# Mutating a nanobody against a YdhG-like protein

The target is a YdhG-like domain-containing protein from Bacilli.

Target sequence: MDVLETYLTSIEDPVKQEKLRALFAAITKKFPDLVPVIKWNQPMFTAHETFIIGFSVSKPHFSVSPETKCLEQFADAIEKAGYSHTDNIFRIKWTEPIDQALIEDMIAFNLKDKAEMTRFWR

Starting nanobody, numbered sequentially along the chain: EVQLVESGGGVVQPGRSLRLSCAASGFTFSDYWMHWVRQAPGKGLEWIGNIHDDGDINYNPSLKSLVTISRDDSTNTLYLQMNSLRAEDTAIYYCARFDFKDFTFDYWGKGTLVTVSS

Backbone model:
Amino acid sequence: MDVLETYLTSIEDPVKQEKLRALFAAITKKFPDLVPVIKWNQPMFTAHETFIIGFSVSKPHFSVSPETKCLEQFADAIEKAGYSHTDNIFRIKWTEPIDQALIEDMIAFNLKDKAEMTRFWR
Amino acid sequence: EVQLVESGGGVVQPGRSLRLSCAASGFTFSDYWMHWVRQAPGKGLEWIGNIHDDGDINYNPSLKSLVTISRDDSTNTLYLQMNSLRAEDTAIYYCARFDFKDFTFDYWGKGTLVTVSS
């Protein structure tokens, strides 16, 4: 919580700040056992010392990294939401609605898929 | 054999500008996010900014007015333009490749020293 708030207050555009605040609050509420970490100005959520999902902010959008396996699993849903993507990330423009349910489904998938992992990355 | 080689450092007078280069080899440069990080003498690492594979750029807010990051995917080169240099900008400047798998840096250059001194 406090580490996310410190990150959020560094975002100068209040509309962008509030969109991310709402998203991170929803993630924290639904998945209270996730541990948020900020590295290199990039927030991420972790579970039992494994990476679950990460974010990076840009001027026209923010990028979401749920790892390649999750991107492959949700490729059709990402395209249906209208988000551009690569093999490693997808992007949500600040002018687009955030599909919160999609992000929550990705987190749930990663939590289940990585439940027995002992390494940070898949 | 991923390699990142910074160049363009040296001794410059305060108020001058300097452009640093990072030559990349051994990987598909255009697919990666690239970052600049510096370390002043006796200090920790300070993140300067990054540039995504699509050319989008983020800066450390405290440095935003002083620096410009760019990339040239045809020459596999990352750039850092620094303006109005001050003594506190004296540091070793590193380029780093972002690894999506680890969500952190997997390769660093050896750095290039910039000394701002009269």

All structures and outcomes here are computed rather than measured, with each effect resting on how a structure prediction model rates the interface.

## Trial 1

In the binder's CDR2, D53 forms a salt bridge with target R91, while D56 touches target S58 and P60 and hydrogen-bonds to the K59 backbone. What do D53→Y and D56→R do?

Result: They are expected to hurt, so the start remains the working design. No reliable pose emerges. Losing the charge pair with R91 may contribute.

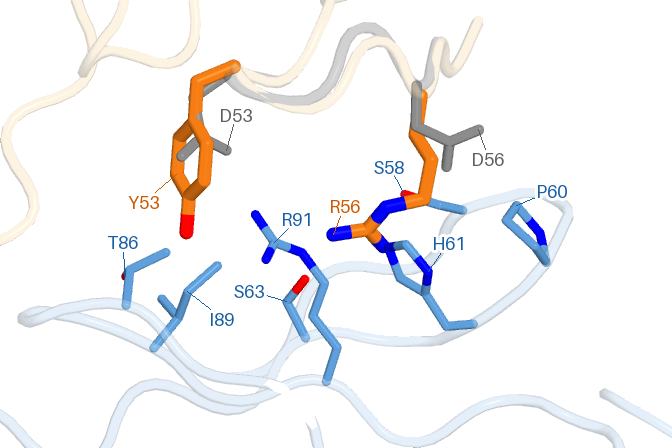
D53→Y and D56→R overlaid on the earlier pose, with old side chains gray, new ones orange and target residues, including S58, P60 and R91, blue. The close-ups each come from a single predicted structure, whose polar contacts are dashed; a bond that most other predictions lack is treated as absent in the text.

## Trial 2

W33 in CDR1 rests against target S56, S63 and I89; K101 in CDR3 grazes target E67, W121 and R122. How do W33→F and K101→R fare?

Result: Though conservative, the pair is expected to hurt. The binder's placement is uncertain, so contacts cannot explain why.

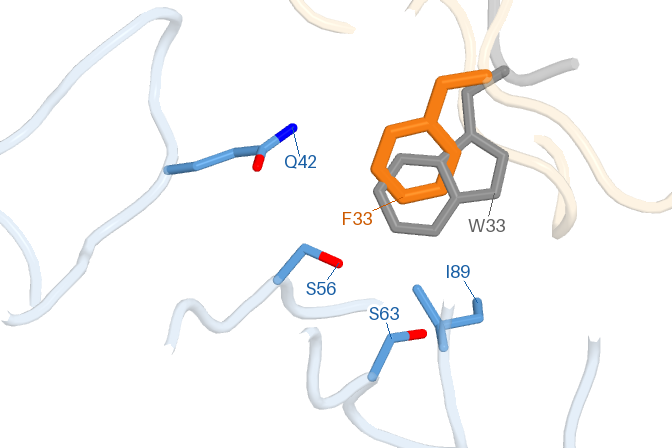
W33→F near target Q42, S56, S63 and I89.

## Trial 3

F105 in CDR3 lies against target W40, as do the binder's framework residues L45, W47 and W108. What follows from F105→L?

Result: This mutation is expected to help greatly and enters the working design. L105 still meets W40, and binder H52 gains contact with target S56. Leucine may fit the crowded space around W40 better than a rigid ring.

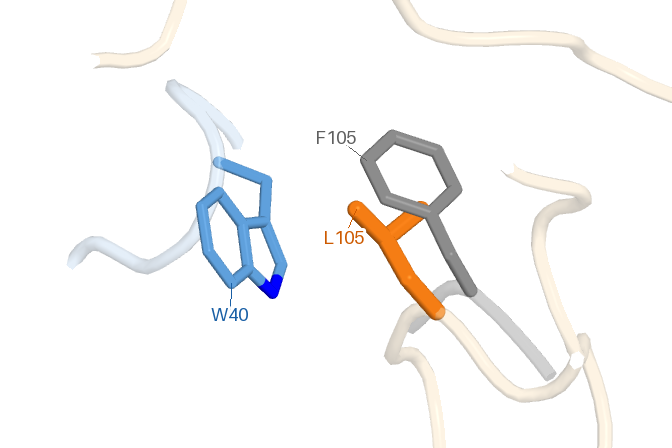
F105→L beside target W40.

## Trial 4

H52 in CDR2 hydrogen-bonds to target S56 and touches S58. What happens with H52→E?

Result: It is expected to hurt badly and is set aside. With no dependable pose, the cause is unclear.

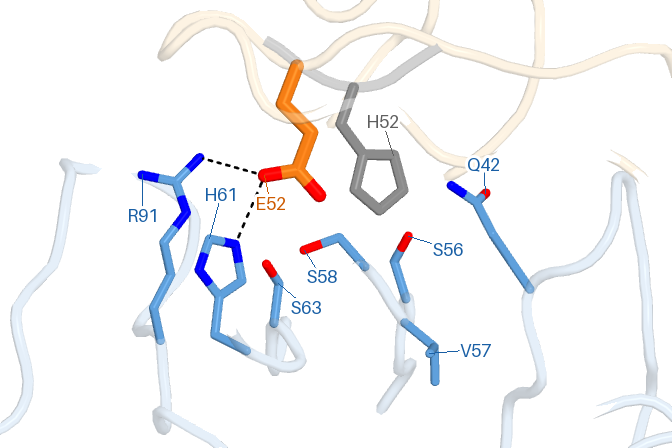
H52→E near target S56, S58, H61 and R91.

## Trial 5

D54 in CDR2 hydrogen-bonds to target H61, and F103 in CDR3 nestles among target Q42, M44, F51, G54, F55 and S65. Do D54→N and F103→Y suit these sites?

Result: They are expected to hurt severely, and the binder cannot be placed confidently. Tyrosine's hydroxyl may crowd a snug pocket, but the lost charge at 54 could also matter.

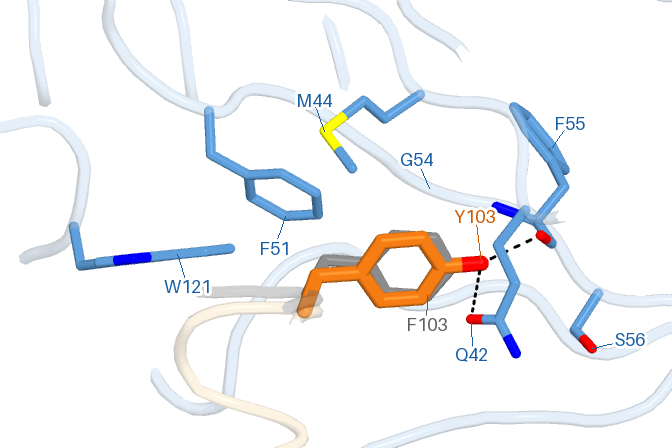
F103→Y among target Q42, M44, F51 and F55.

## Trial 6

Binder D53 pairs with target R91. What does D53→L do alone?

Result: Leucine is expected to hurt. It makes no lasting target contact, and binder D54 loses its hydrogen bond to target H61. The acid probably helps hold CDR2 against the target.

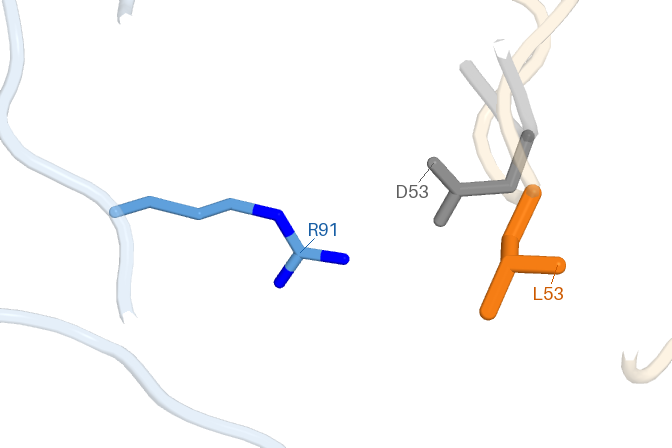
D53→L near target R91.

## Trial 7

Binder L105 sits against target W40. How does L105→V compare?

Result: Valine is expected to hurt greatly and leaves the pose unresolved, so L105 stays. Leucine outperforms both phenylalanine and the shorter, β-branched valine, suggesting that this site selects for size and shape.

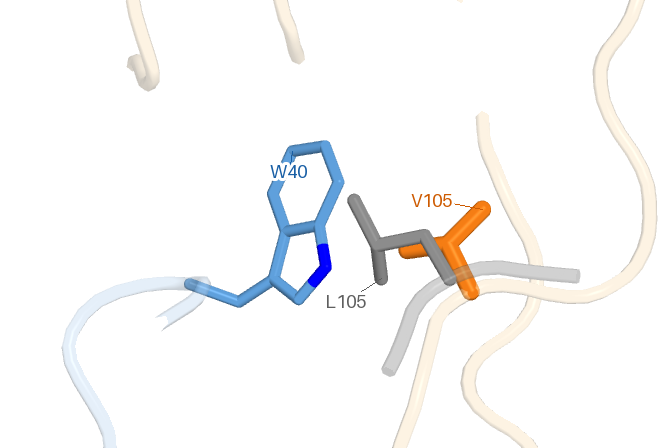
L105→V beside target W40.

## Trial 8

Binder D56 hydrogen-bonds to target S58 and the K59 backbone, while F100 in CDR3 leans on target N88 and I89. What comes of D56→T with F100→Y?

Result: Together they are expected to hurt badly. No trustworthy pose shows whether the lost charge or the ring's added hydroxyl is responsible.

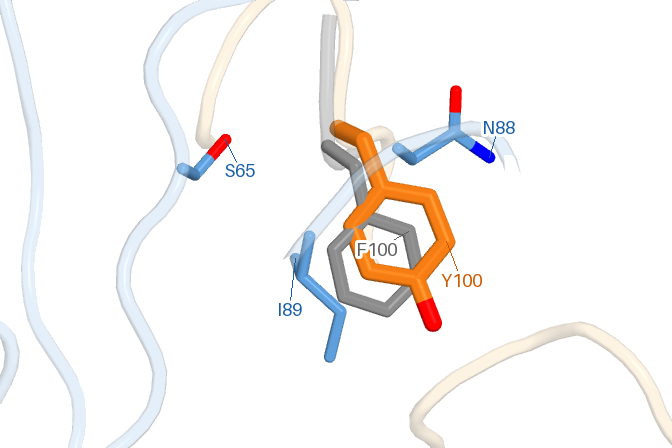
F100→Y near target S65, N88 and I89.

## Trial 9

Binder W33 contacts target Q42, S56 and S63, and binder D56 lies along target S58 and K59. What if W33→L accompanies D56→T?

Result: Little change is expected, and the working design stands. L33 only brushes Q42 and S56; T56 keeps the hydrogen bond to the K59 backbone but not to S58. Binder H52 loses target S56, and binder D53 its salt bridge. New contacts from binder H35, F100 and K101 to target W40, S56 and N88, respectively, may compensate. Tolerance of T56 here casts suspicion on F100→Y in trial 8.

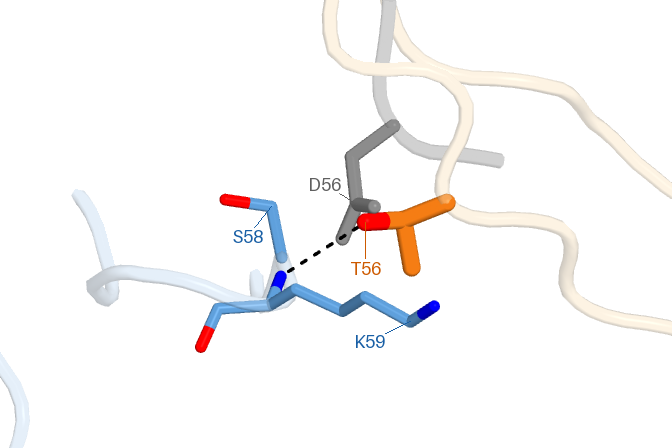
D56→T beside target S58 and K59.

## Trial 10

Binder D56 meets target S58 and K59, and binder F103 occupies the pocket around target M44 and F51. How do D56→H and F103→I perform?

Result: The combination is expected to hurt severely, with no reliable pose. Isoleucine may fill the pocket less well than a flat ring, though histidine could share the blame.

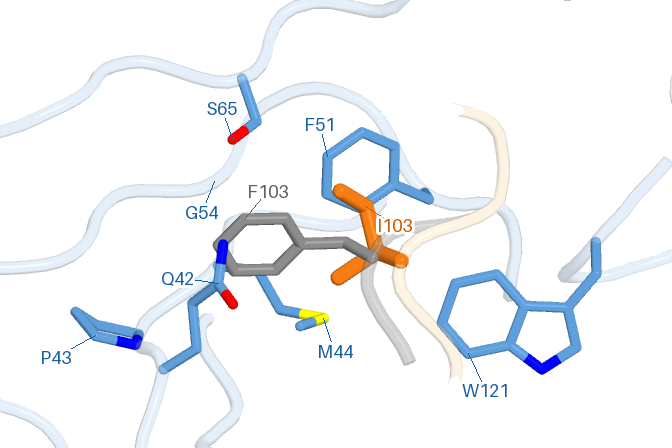
F103→I among target Q42, M44, F51 and S65.

## Trial 11

I57 in CDR2 has no consistent contact with the target. What is the effect of I57→T?

Result: Threonine is expected to help and joins the working design. It also lacks a steady target partner, so contacts do not explain the gain.

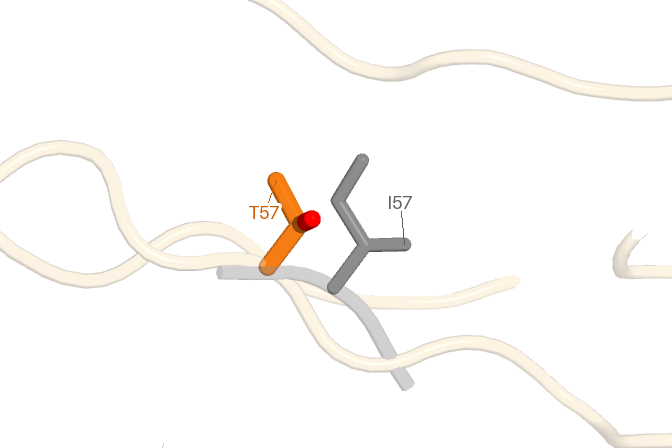
I57→T, with no target residue close enough to draw.

## Trial 12

Binder F100 covers target N88 and I89. What does F100→A do?

Result: Removing the ring is expected to hurt greatly. A100 makes a backbone hydrogen bond to target S65, and binder residues 102–104 meet target W121, but binder H52 loses its hydrogen bonds to target S56 and S58. The ring probably helps seat both CDR3 and CDR2.

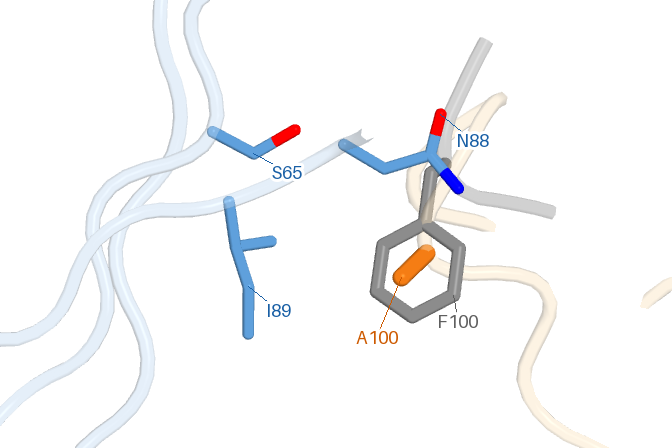
F100→A near target S65, N88 and I89.

## Trial 13

Binder D53 forms its salt bridge with target R91, while D102 in CDR3 skims target M44 and F51. What about D53→Y with D102→E?

Result: These are expected to hurt badly, leaving the placement uncertain. Loss of the salt bridge is a likely contributor, as in trial 6; the share due to E102 is unknown.

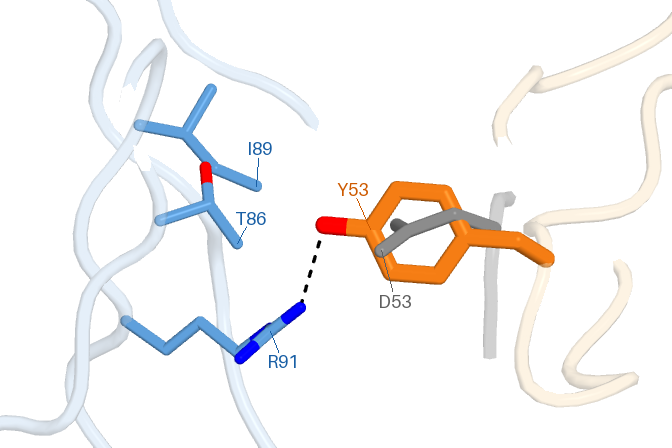
D53→Y near target T86, I89 and R91.

## Trial 14

Binder D102 lightly touches target M44 and F51, which line the pocket holding binder F103. How do D102→P and F103→L fare?

Result: They are expected to hurt greatly, and no convincing pose appears. Proline may distort the loop, leucine may underfill the pocket, or both.

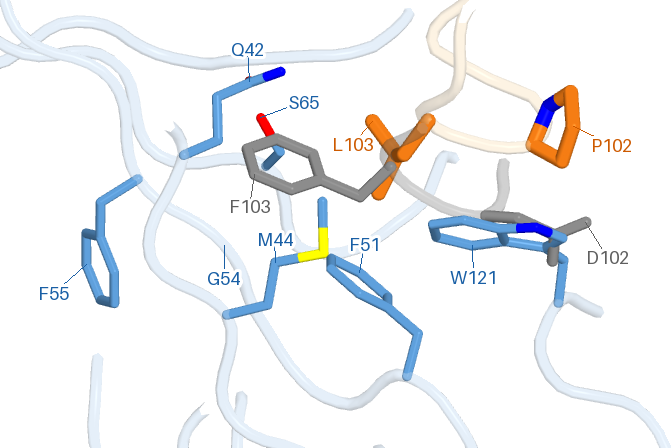
D102→P and F103→L near target Q42, M44, F51 and F55.

## Trial 15

In CDR3, F98 contacts target Q42 and L105 contacts target W40. What follows from F98→S with L105→V?

Result: This pair is expected to hurt severely and gives no dependable pose. Valine alone was damaging in trial 7, so little can be inferred about serine.

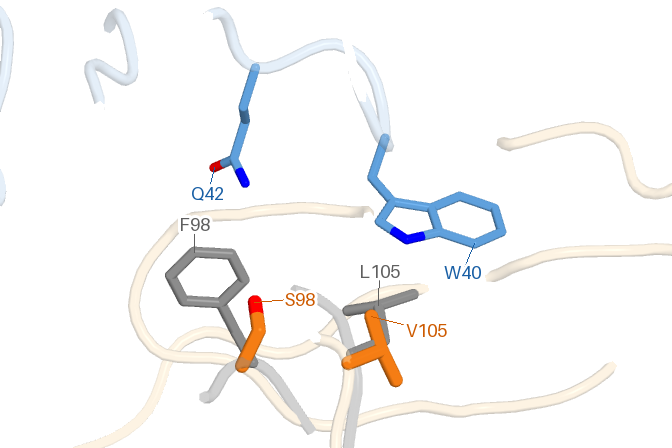
F98→S and L105→V overlaid on the earlier pose, near target W40 and Q42.

## Trial 16

Binder D54 now only grazes target H61, and T104 in CDR3 hydrogen-bonds to target W40. What do D54→Q and T104→D do?

Result: The pair is expected to help, and both enter the working design. Q54 rests against target R91, while D104 keeps the W40 hydrogen bond and adds a salt bridge to target K39. These gains plausibly outweigh a lost hydrogen bond between binder H52 and target S58, though neither mutation is tested alone.

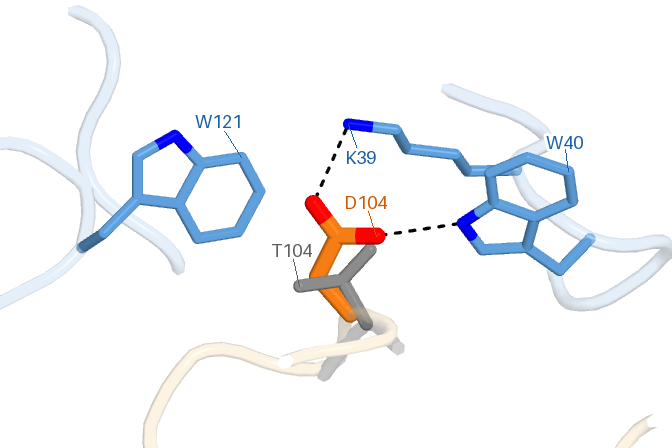
T104→D near target K39, W40 and W121.

## Trial 17

Binder D102 brushes target F51, and binder F103 sits among target Q42, M44, F51, G54, F55 and S65. What comes of D102→W with F103→Q?

Result: They are expected to hurt badly. Both new residues contact target W121, but Q103 retains only F51 from the pocket, and binder N50 loses a hydrogen bond to target Q42. A polar amide is probably a poor substitute for the ring, although W102 may also shift the loop.

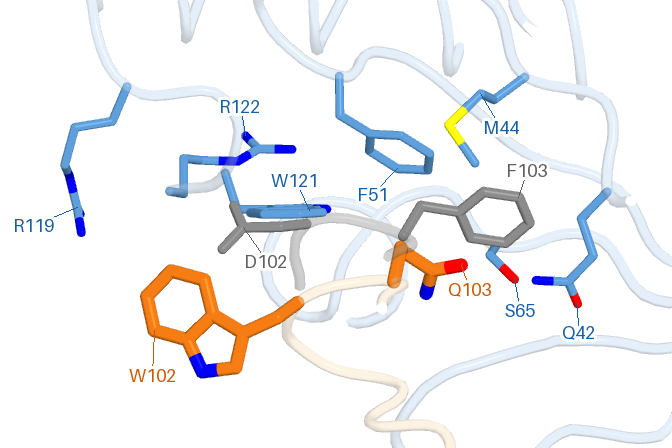
D102→W and F103→Q near target M44, F51 and W121.

## Trial 18

Binder H52 hydrogen-bonds to target S56, and binder F98 lies against target Q42. How does H52→E fare alongside F98→L?

Result: Together they are expected to help, and the working design takes both. E52 hydrogen-bonds to target H61 and S63 and forms a salt bridge with R91. Target Q42 is scarcely touched by L98 and trades its hydrogen bond with binder N50 for one with the binder's F103 backbone. Since H52→E fared badly in trial 4, its value apparently depends on L98, the mutations kept in between, or both.

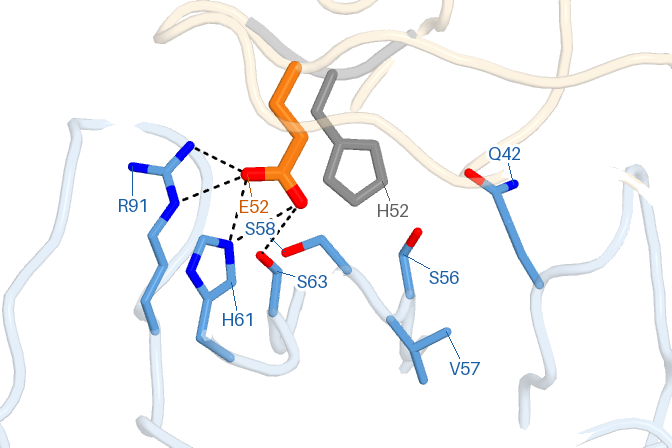
H52→E near target S56, H61, S63 and R91.

## What this target wants from a binder

The best design carries H52→E, D54→Q, I57→T, F98→L, T104→D and F105→L. Together they are expected to help greatly relative to the start, and the interface is predicted with confidence.

Final sequence: EVQLVESGGGVVQPGRSLRLSCAASGFTFSDYWMHWVRQAPGKGLEWIGNIEDQGDTNYNPSLKSLVTISRDDSTNTLYLQMNSLRAEDTAIYYCARLDFKDFDLDYWGKGTLVTVSS

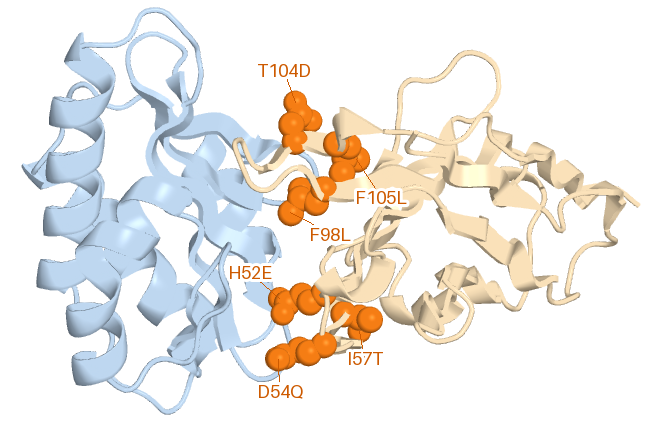
The final complex, with the target pale blue, the binder pale orange and side chains that differ from the start as orange spheres.

The predictions favor closely fitted hydrophobic residues in CDR3. Leucine at 105 joins framework V37, L45, W47 and W108 around target W40. Phenylalanine suits position 100, against target N88 and I89, and apparently 103, in the pocket by target M44 and F51. Every replacement of F103 fares badly, though each comes with a second mutation.

They also favor acids facing the target's basic residues: D53 at target R91, D104 at target K39 and, in the final context, E52 at target R91. Only D53 is tested in isolation with a result supporting the acid. Threonine is preferred at binder position 57, for reasons the contacts leave open.

The predictions argue against removing the charge at 53, trimming away the ring at 100, replacing F103, using valine or phenylalanine at 105, and introducing E52 without its accompanying mutations.